A tyrosine in a loop of the target, just past the end of a helix, was the landmark of this site. The target was a helix-turn-helix domain-containing protein from Acinetobacter, possibly a single domain of it, and the binder was a 122-residue nanobody. None of these binders was made or assayed, so all structures and binding effects are predictions.

Target sequence: MLDKKFFNTPLGLKHILAYELYVTHGLYQKDIAKFLGCSNNTVANYVKKLNKYKHLNDFKVLIEAKSDQVKDALIQINNSTNFPIS

Starting nanobody: QVQLVESGGGMVQPGGSLRLSCAASGFDFSIFYMSWVRRAPGKGPEWVSTISDDSSRTYYADSVKGRFTISRDNAKNTLYLQMNSLKPEDTALYYCARGFLLSSPLLRRGYWGQGTQVTVSS

Predicted starting complex, target first:
């Protein structure tokens, strides 16, 4: 059962970002951790936690509802001074 | 350690077909979106196709729709690209890559393989 209130908090959003950036967009945990301000292990734990729900319709709806925030995160990571834009 | 090893490239005439394979190891292949990306001579990377973790969703660049088919076998940790009706414009080094957004400068060692060459010429 998804706790919708949790996913509207900053910590809840970090879980969704970690999950989508890692499994859908294939970024290194290290780069995700740097962006989110947490450890690699924290990113791994968030992904593991949310992976349990990936088949639920409510989870799919939640992911779609946060798609703009995921896109914004990708843009910010992409504009990092560590990598040239091409 | 993440490894992606592409194979199945070669030289074919226009209109021909090839099937590319990508063997994955060092990570849980079954949870990731996977992509094919290509690099033509003198050009930057161009996204070709993406498949979701359970194959329920597939995505194609307009230039390959109707000719290429992406698939995966999670039991074998292998990604595939069936390429039909090949054109000279499809000539490129083809890479398998982890995740959806692989045209960005975030492409790094360990996210994609060394590639397999596809050459389409008369």
């Amino acid at each position: 059962m998804l706790d919708k209130k949790f996913f509207n908090t900053p910590l809840g959003l970090k879980h969704i970002l970690a999950y989508e950036l890692y499994v859908t967009h294939g970024l290194y945990q290290k780069d995700i951790a740097k962006f989110l301000g947490c450890s690699n292990n924290t990113v791994a734990n968030y992904v593991k936690k949310l992976n349990k729900y990936k088949h639920l319709n409510d989870f799919k709806v939640l992911i779609e509802a946060k798609s703009d925030q995921v896109k914004d995160a990708l843009i910010q990571i992409n504009n990092s001074t560590n990598f040239p834009i091409s | 350690q993440v490894q992606l090893v592409e194979s199945g490239g070669g030289m074919v005439q226009p209109g021909g077909s090839l099937r590319l394979s990508c063997a994955a190891s060092g990570f849980d292949f079954s949870i990731f979106y996977m992509s094919w990306v290509r690099r033509a001579p003198g050009k930057g990377p161009e996204w070709v196709s993406t498949i979701s973790d359970d194959s329920s969703r597939t995505y194609y660049a307009d230039s390959v729709k109707g000719r290429f088919t992406i698939s995966r076998d999670n039991a074998k940790n292998t990604l595939y690209l069936q390429m039909n009706s090949l054109k000279p414009e499809d000539t490129a080094l083809y890479y398998c890559a982890r995740g959806f957004l692989l045209s960005s400068p975030l492409l790094r060692r360990g996210y994609w393989g060394q590639g397999t060459q596809v050459t389409v010429s008369s």

Numbering runs sequentially along each chain, without an antibody scheme. At the start, the binder's CDR1 loop lay against target Tyr22, Val23 and Thr24, and its CDR2 reached target Lys54. Its CDR3 met target Thr24, Asn78 and the loop tyrosine, Tyr28.

## Variant 1: Ser104 and Pro105

Changing serine 104 to phenylalanine and proline 105 to histidine gave a poorer predicted binder than the start. In CDR3, Ser104 had made no lasting contact, while Pro105 had rested against target Asn78. The variant could not be placed reliably, perhaps because the new rings crowded the loop.

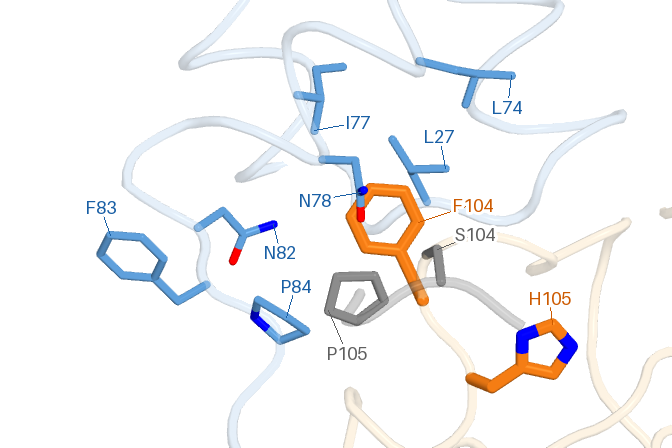
Serine 104 to phenylalanine and proline 105 to histidine, with old side chains gray, new ones orange, and target residues including Leu74, Ile77 and Asn78 blue. The close-ups each come from a single predicted structure, whose polar contacts are dashed; the text follows the consensus of the predictions, so the two can differ.

## Variant 2: Arg108 and Tyr111

Arginine 108 to lysine with tyrosine 111 to arginine was disfavored by the calculation. In CDR3, Arg108 had only grazed target Tyr28 and Phe83, whereas Tyr111 had lain against Tyr28. No dependable binding mode emerged. Lost aromatic packing was a plausible cause, though neither substitution was tried alone.

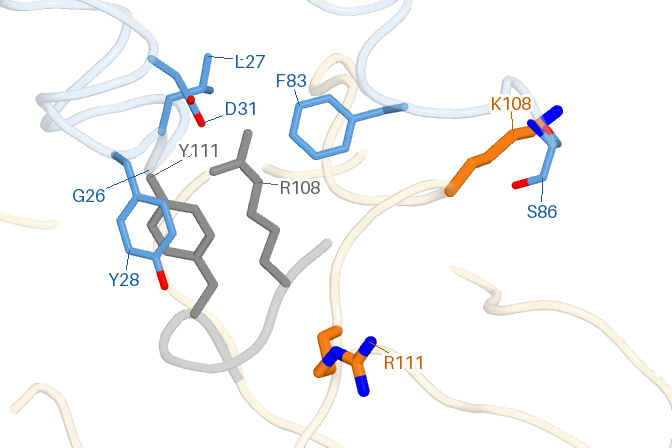
Arginine 108 to lysine and tyrosine 111 to arginine, overlaid on the earlier pose near target Tyr28 and Phe83.

## Variant 3: Pro105

Proline 105 to leucine made a much poorer predicted binder. Proline had touched target Asn78, but with leucine the nanobody's placement became uncertain. A longer, branched side chain may have been hard to fit there.

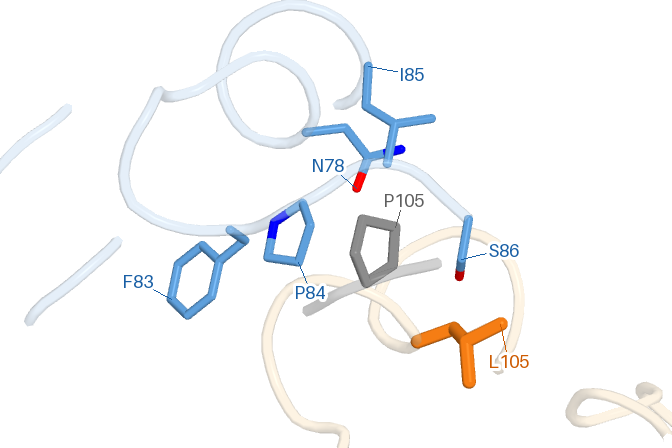
Proline 105 to leucine, superimposed on the earlier pose beside target Asn78 and Phe83.

## Variant 4: Tyr33

Tyrosine 33 to asparagine, in CDR1, was strongly disfavored by the calculation. Tyr33 had leaned on target Thr24 and shared a main-chain hydrogen bond with target Val23. Asparagine could in principle keep that bond, yet no convincing complex formed. Its polar amide may have suited the packing or local backbone shape poorly.

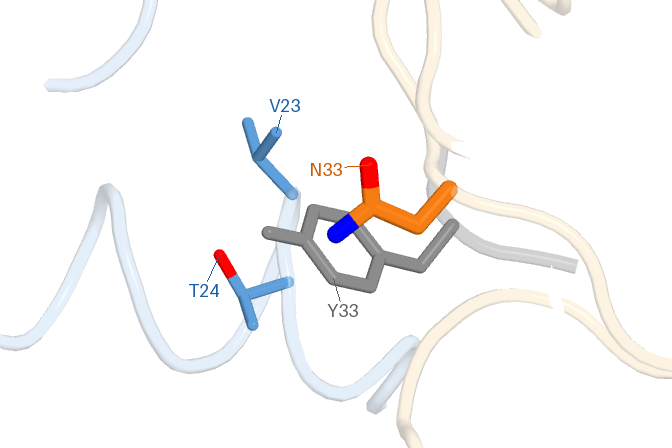
Tyrosine 33 to asparagine, beside target Val23 and Thr24.

## Variant 5: Asp53

With aspartate 53 changed to glutamate, the nanobody was a far poorer predicted binder. Asp53 in CDR2 had formed a salt bridge with target Lys54, and the variant had no well-defined position on the target. Glutamate keeps the charge but adds a methylene, which suggested that reach and geometry mattered here.

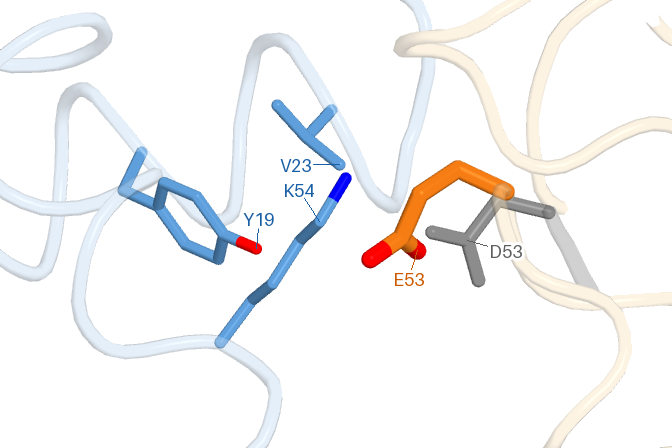
Aspartate 53 to glutamate, with target Tyr19, Val23 and Lys54.

## Variant 6: Tyr33 and Gly110

Pairing tyrosine 33 to alanine with glycine 110 to glutamate was heavily disfavored by the calculation. Tyr33 had engaged target Val23 and Thr24, and Gly110 in CDR3 had skimmed target Tyr28. The new contacts were unresolved. Either reduced packing or the added negative charge could have been responsible.

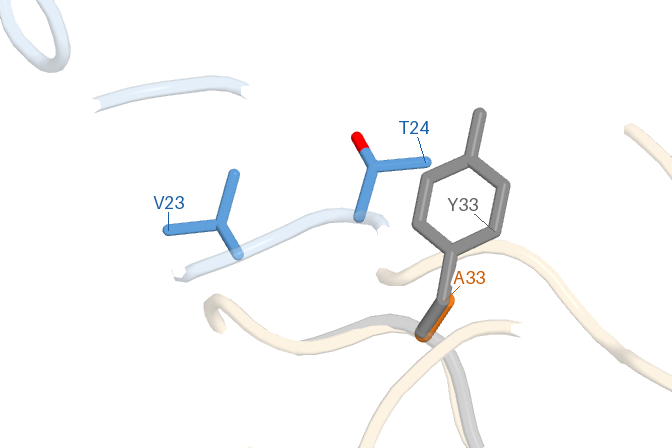
Tyrosine 33 to alanine, overlaid on the earlier pose by target Val23 and Thr24.

## Variant 7: Pro105 and Arg109

Proline 105 to glycine together with arginine 109 to tyrosine produced a poorer predicted binder. Pro105 had sat against target Asn78, while Arg109, also in CDR3, had brushed target Tyr28. The variant's placement was doubtful. Glycine may have loosened the loop, but its effect could not be separated from that of replacing the arginine.

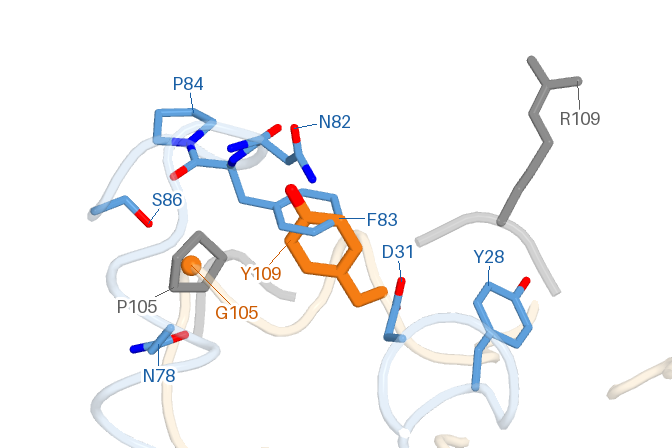
Proline 105 to glycine and arginine 109 to tyrosine, set on the earlier pose with target Tyr28, Asp31 and Asn78.

## Variant 8: Arg108 and Tyr111

Arginine 108 to proline plus tyrosine 111 to alanine was strongly disfavored by the calculation. Both original residues had met target Tyr28, Arg108 only faintly, and no trustworthy arrangement replaced theirs. Alanine removed an aromatic ring and proline restricted the backbone, either of which might have unsettled CDR3.

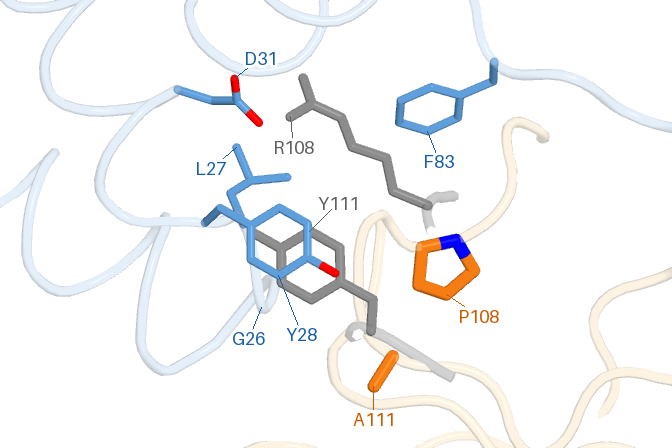
Arginine 108 to proline and tyrosine 111 to alanine, near target Tyr28 and Phe83.

## Variant 9: Ile31 and Pro105

Changing isoleucine 31 to aspartate and proline 105 to serine yielded a much poorer predicted binder. Ile31 in CDR1 had nestled against target Val23, and Pro105 against target Asn78. The new interface could not be established. A carboxylate beside nonpolar valine could be costly, although this pair alone did not assign the blame.

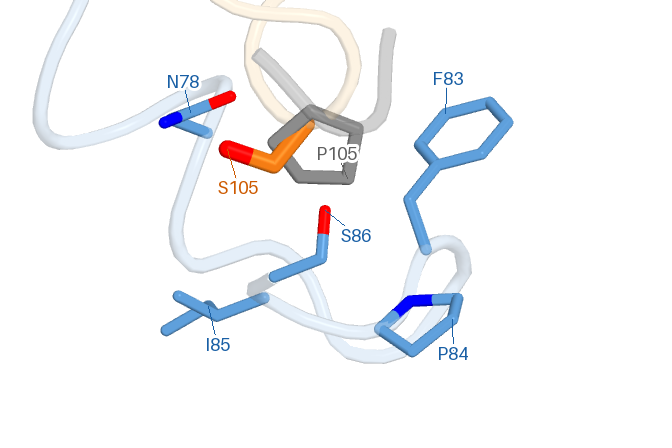
Proline 105 to serine, superimposed on the earlier pose near target Asn78 and Phe83.

## Variant 10: Gly99 and Tyr111

Glycine 99 to serine with tyrosine 111 to isoleucine was sharply disfavored by the calculation. Gly99 in CDR3 had lightly touched target Thr24, His25 and Gly26, and Tyr111 had rested on target Tyr28. No reliable complex was obtained. Serine may have lacked room, or isoleucine may have been a poor stand-in for a flat ring.

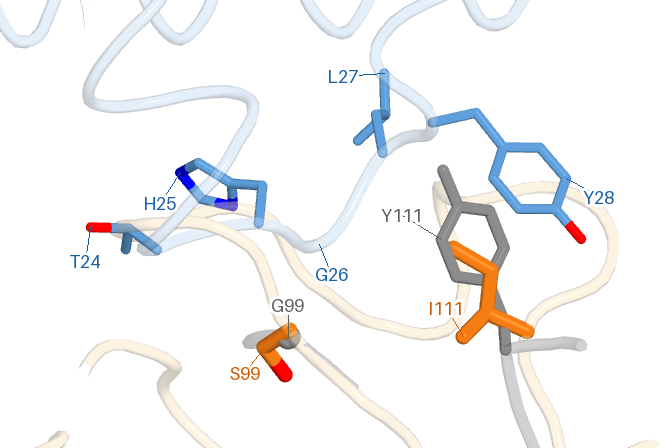
Glycine 99 to serine and tyrosine 111 to isoleucine, overlaid on the earlier pose along target Thr24 through Tyr28.

## Variant 11: Arg109

Arginine 109 to methionine left predicted binding essentially unchanged. Where arginine had only grazed target Tyr28, methionine made a main-chain hydrogen bond with it and laid its nonpolar side chain against target Ile77. These contacts did not explain the lack of gain. The starting nanobody remained the best design so far.

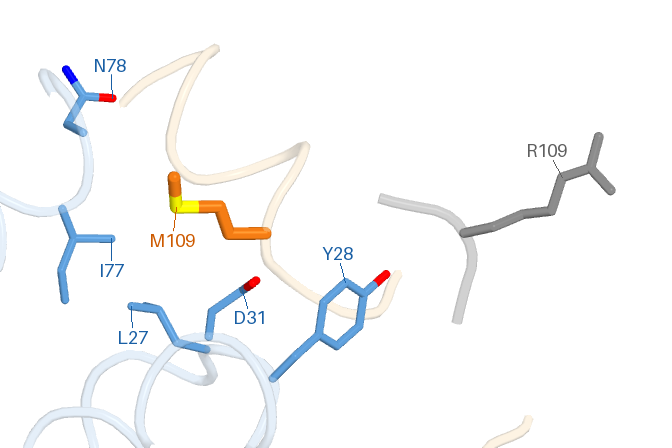
Arginine 109 to methionine, with the old binder overlaid on the new pose near target Tyr28, Asp31 and Ile77.

## Variant 12: Pro105

Proline 105 to serine, on its own, gave a better predicted binder and was carried forward. The small hydroxyl-bearing residue hydrogen-bonded to target Asn78, which proline had merely leaned on. Binder Arg109 also gained a salt bridge with target Asp31 and a hydrogen bond to the backbone of target Ile77, suggesting that CDR3 had settled differently. The result pointed to the binder's aspartate at position 31 as the liability in variant 9.

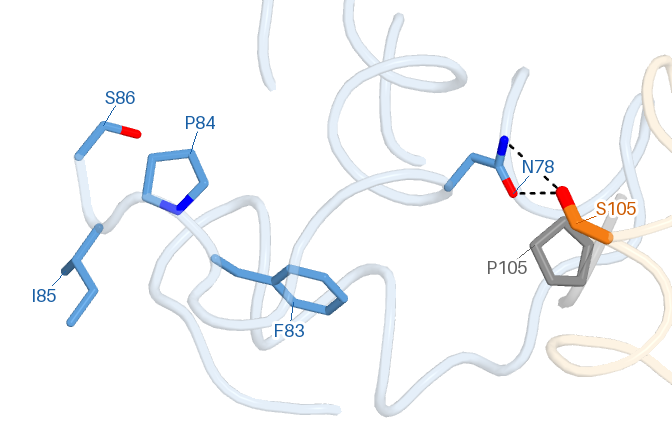
Proline 105 to serine, with target Asn78, Phe83 and Pro84.

## Variant 13: Phe100 and Ser105

Phenylalanine 100 to tyrosine combined with serine 105 to proline was strongly disfavored by the calculation relative to variant 12. In CDR3, Tyr100 kept the backbone hydrogen bonds to target Thr24 and His25 and added packing against His25. Proline lost the bond to target Asn78 and held no steady contact. That reversal probably explained part of the drop, while the contacts showed no clear cost from tyrosine.

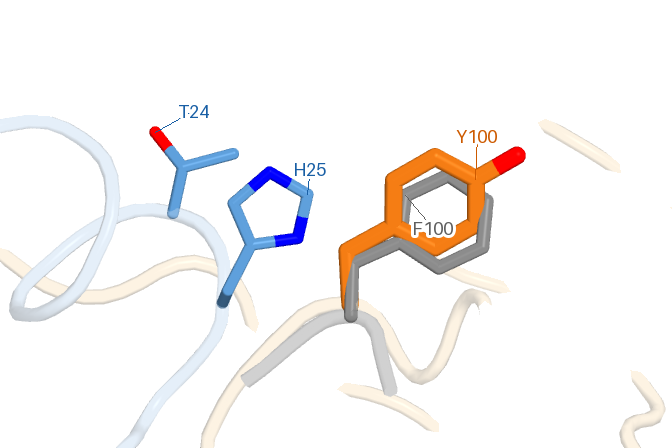
Phenylalanine 100 to tyrosine, beside target Thr24 and His25.

## Variant 14: Tyr33 and Gly110

Tyrosine 33 to threonine with glycine 110 to methionine made a far better predicted binder, and both joined Ser105 in the best design so far. Thr33 preserved the main-chain bond with target Val23 and the contact with Thr24. Met110, like the glycine in variant 12, hydrogen-bonded through its backbone to target Tyr28. Elsewhere, binder Phe100 now pressed against target His25. So modest a change in contacts did not explain the size of the gain, and neither substitution could be credited alone.

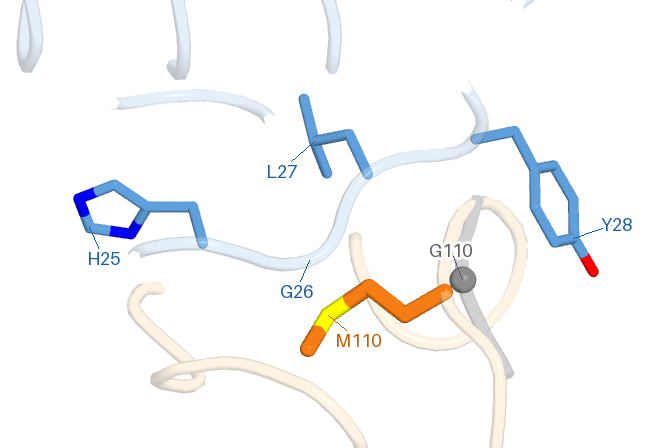
Glycine 110 to methionine, alongside target His25 through Tyr28.

## Variant 15: Asp53 and Arg109

Aspartate 53 to glutamate plus arginine 109 to alanine resulted in a much poorer predicted binder than variant 14. Asp53 had paired with target Lys54. Arg109 had paired with target Asp31 and hydrogen-bonded to the backbone of target Ile77 and Ser80, interactions beyond an alanine side chain. The variant found no credible position. Since glutamate alone had been very costly, alanine's share was unknown.

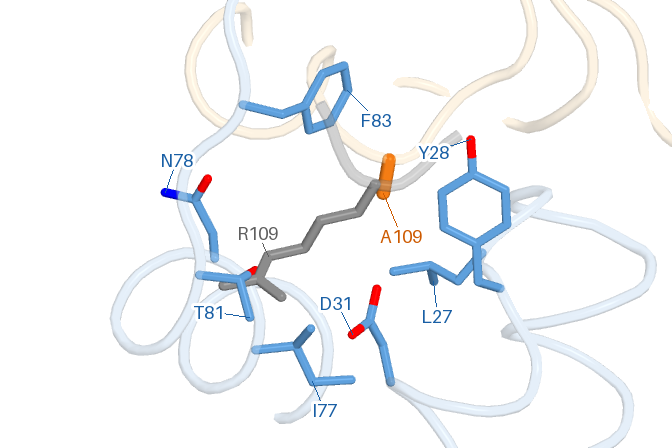
Arginine 109 to alanine, among target Tyr28, Asp31 and Ile77.

## Variant 16: Ile31

Isoleucine 31 to serine was disfavored by the calculation. Packing against target Val23 gave way to glancing contacts with target Val23, Asn51 and Lys54. Together with the earlier aspartate result, this suggested that the position needed nonpolar bulk.

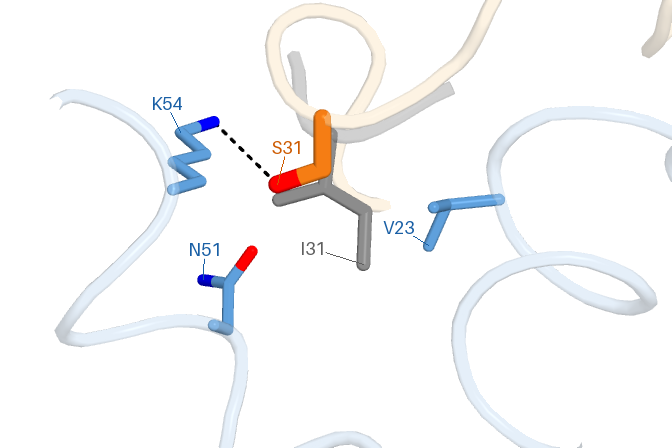
Isoleucine 31 to serine, with target Val23, Asn51 and Lys54.

## Variant 17: Arg109

Changing arginine 109 to tyrosine gave a poorer predicted binder than the best design so far. Tyrosine kept the main-chain bond with target Tyr28, still lay against target Asp31 and Ile77, and hydrogen-bonded to target Ser80. It lost the salt bridge to Asp31 and the bond to the Ile77 backbone. A neutral ring apparently filled the space without replacing arginine's charged group.

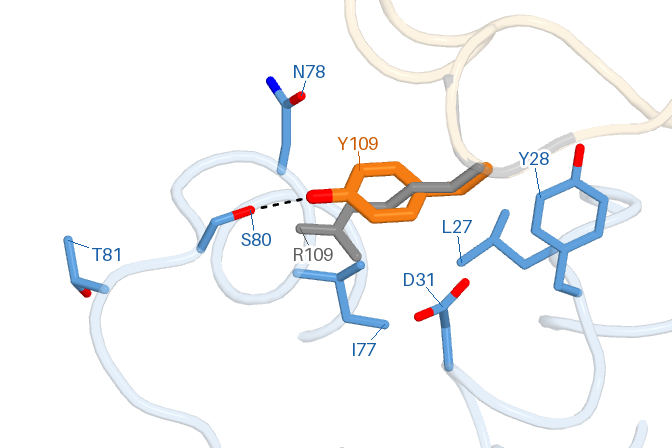
Arginine 109 to tyrosine, near target Tyr28, Asp31, Ile77 and Ser80.

## Variant 18: Phe32

Phenylalanine 32 to tyrosine was heavily disfavored by the calculation. Phe32 in CDR1 had fitted against target Tyr22 and Val23, and the variant could not be positioned with any certainty. The only addition was a hydroxyl, which may have lacked space or a hydrogen-bonding partner.

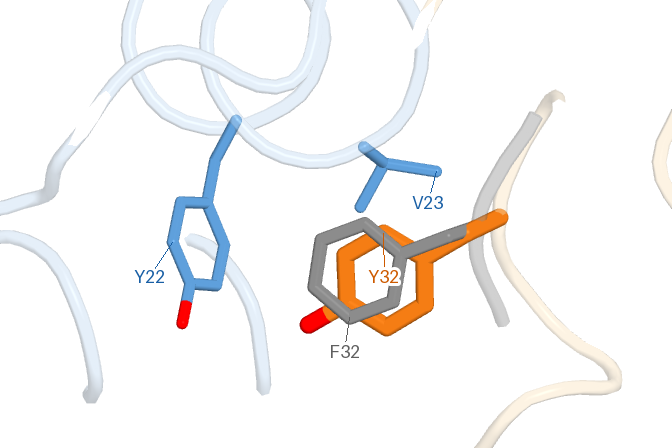
Phenylalanine 32 to tyrosine, beside target Tyr22 and Val23.

## The design and the site

Variant 14 was the best overall and a far better predicted binder than the start. It carried tyrosine 33 to threonine, proline 105 to serine and glycine 110 to methionine, and its interface was modelled with confidence.

Final nanobody: QVQLVESGGGMVQPGGSLRLSCAASGFDFSIFTMSWVRRAPGKGPEWVSTISDDSSRTYYADSVKGRFTISRDNAKNTLYLQMNSLKPEDTALYYCARGFLLSSSLLRRMYWGQGTQVTVSS

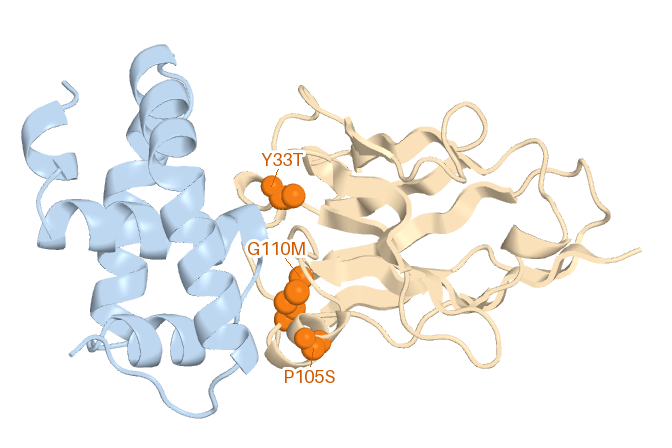
The whole final complex, with the target pale blue, the binder pale orange and the side chains that differ from the start as orange spheres.

Around target Tyr22 and Val23, the predictions favored nonpolar packing from binder Ile31 and Phe32, with the short acidic Asp53 meeting target Lys54. Backbone hydrogen bonds from binder Thr33, Phe100, Arg109 and Met110 followed the target from Val23 to Tyr28, where binder Tyr111 supplied an aromatic ring. Thr33 and Met110 were favored as a pair.

Near target Asn78, the calculation preferred a small hydrogen-bonding serine at binder position 105. With that serine present, it favored a positively charged Arg109 reaching target Asp31, although methionine had done about as well before that salt bridge formed. Binder Arg108 hydrogen-bonded to target Asn78, and binder Leu102 and Leu106 covered target Leu74, though neither leucine was varied.

The predictions argued against serine or aspartate at binder position 31, tyrosine at 32 or 109, asparagine at 33, glutamate at 53 and leucine at 105. Replacing Phe100 or Tyr111 was disfavored only alongside other substitutions, so the case for keeping those residues was less direct.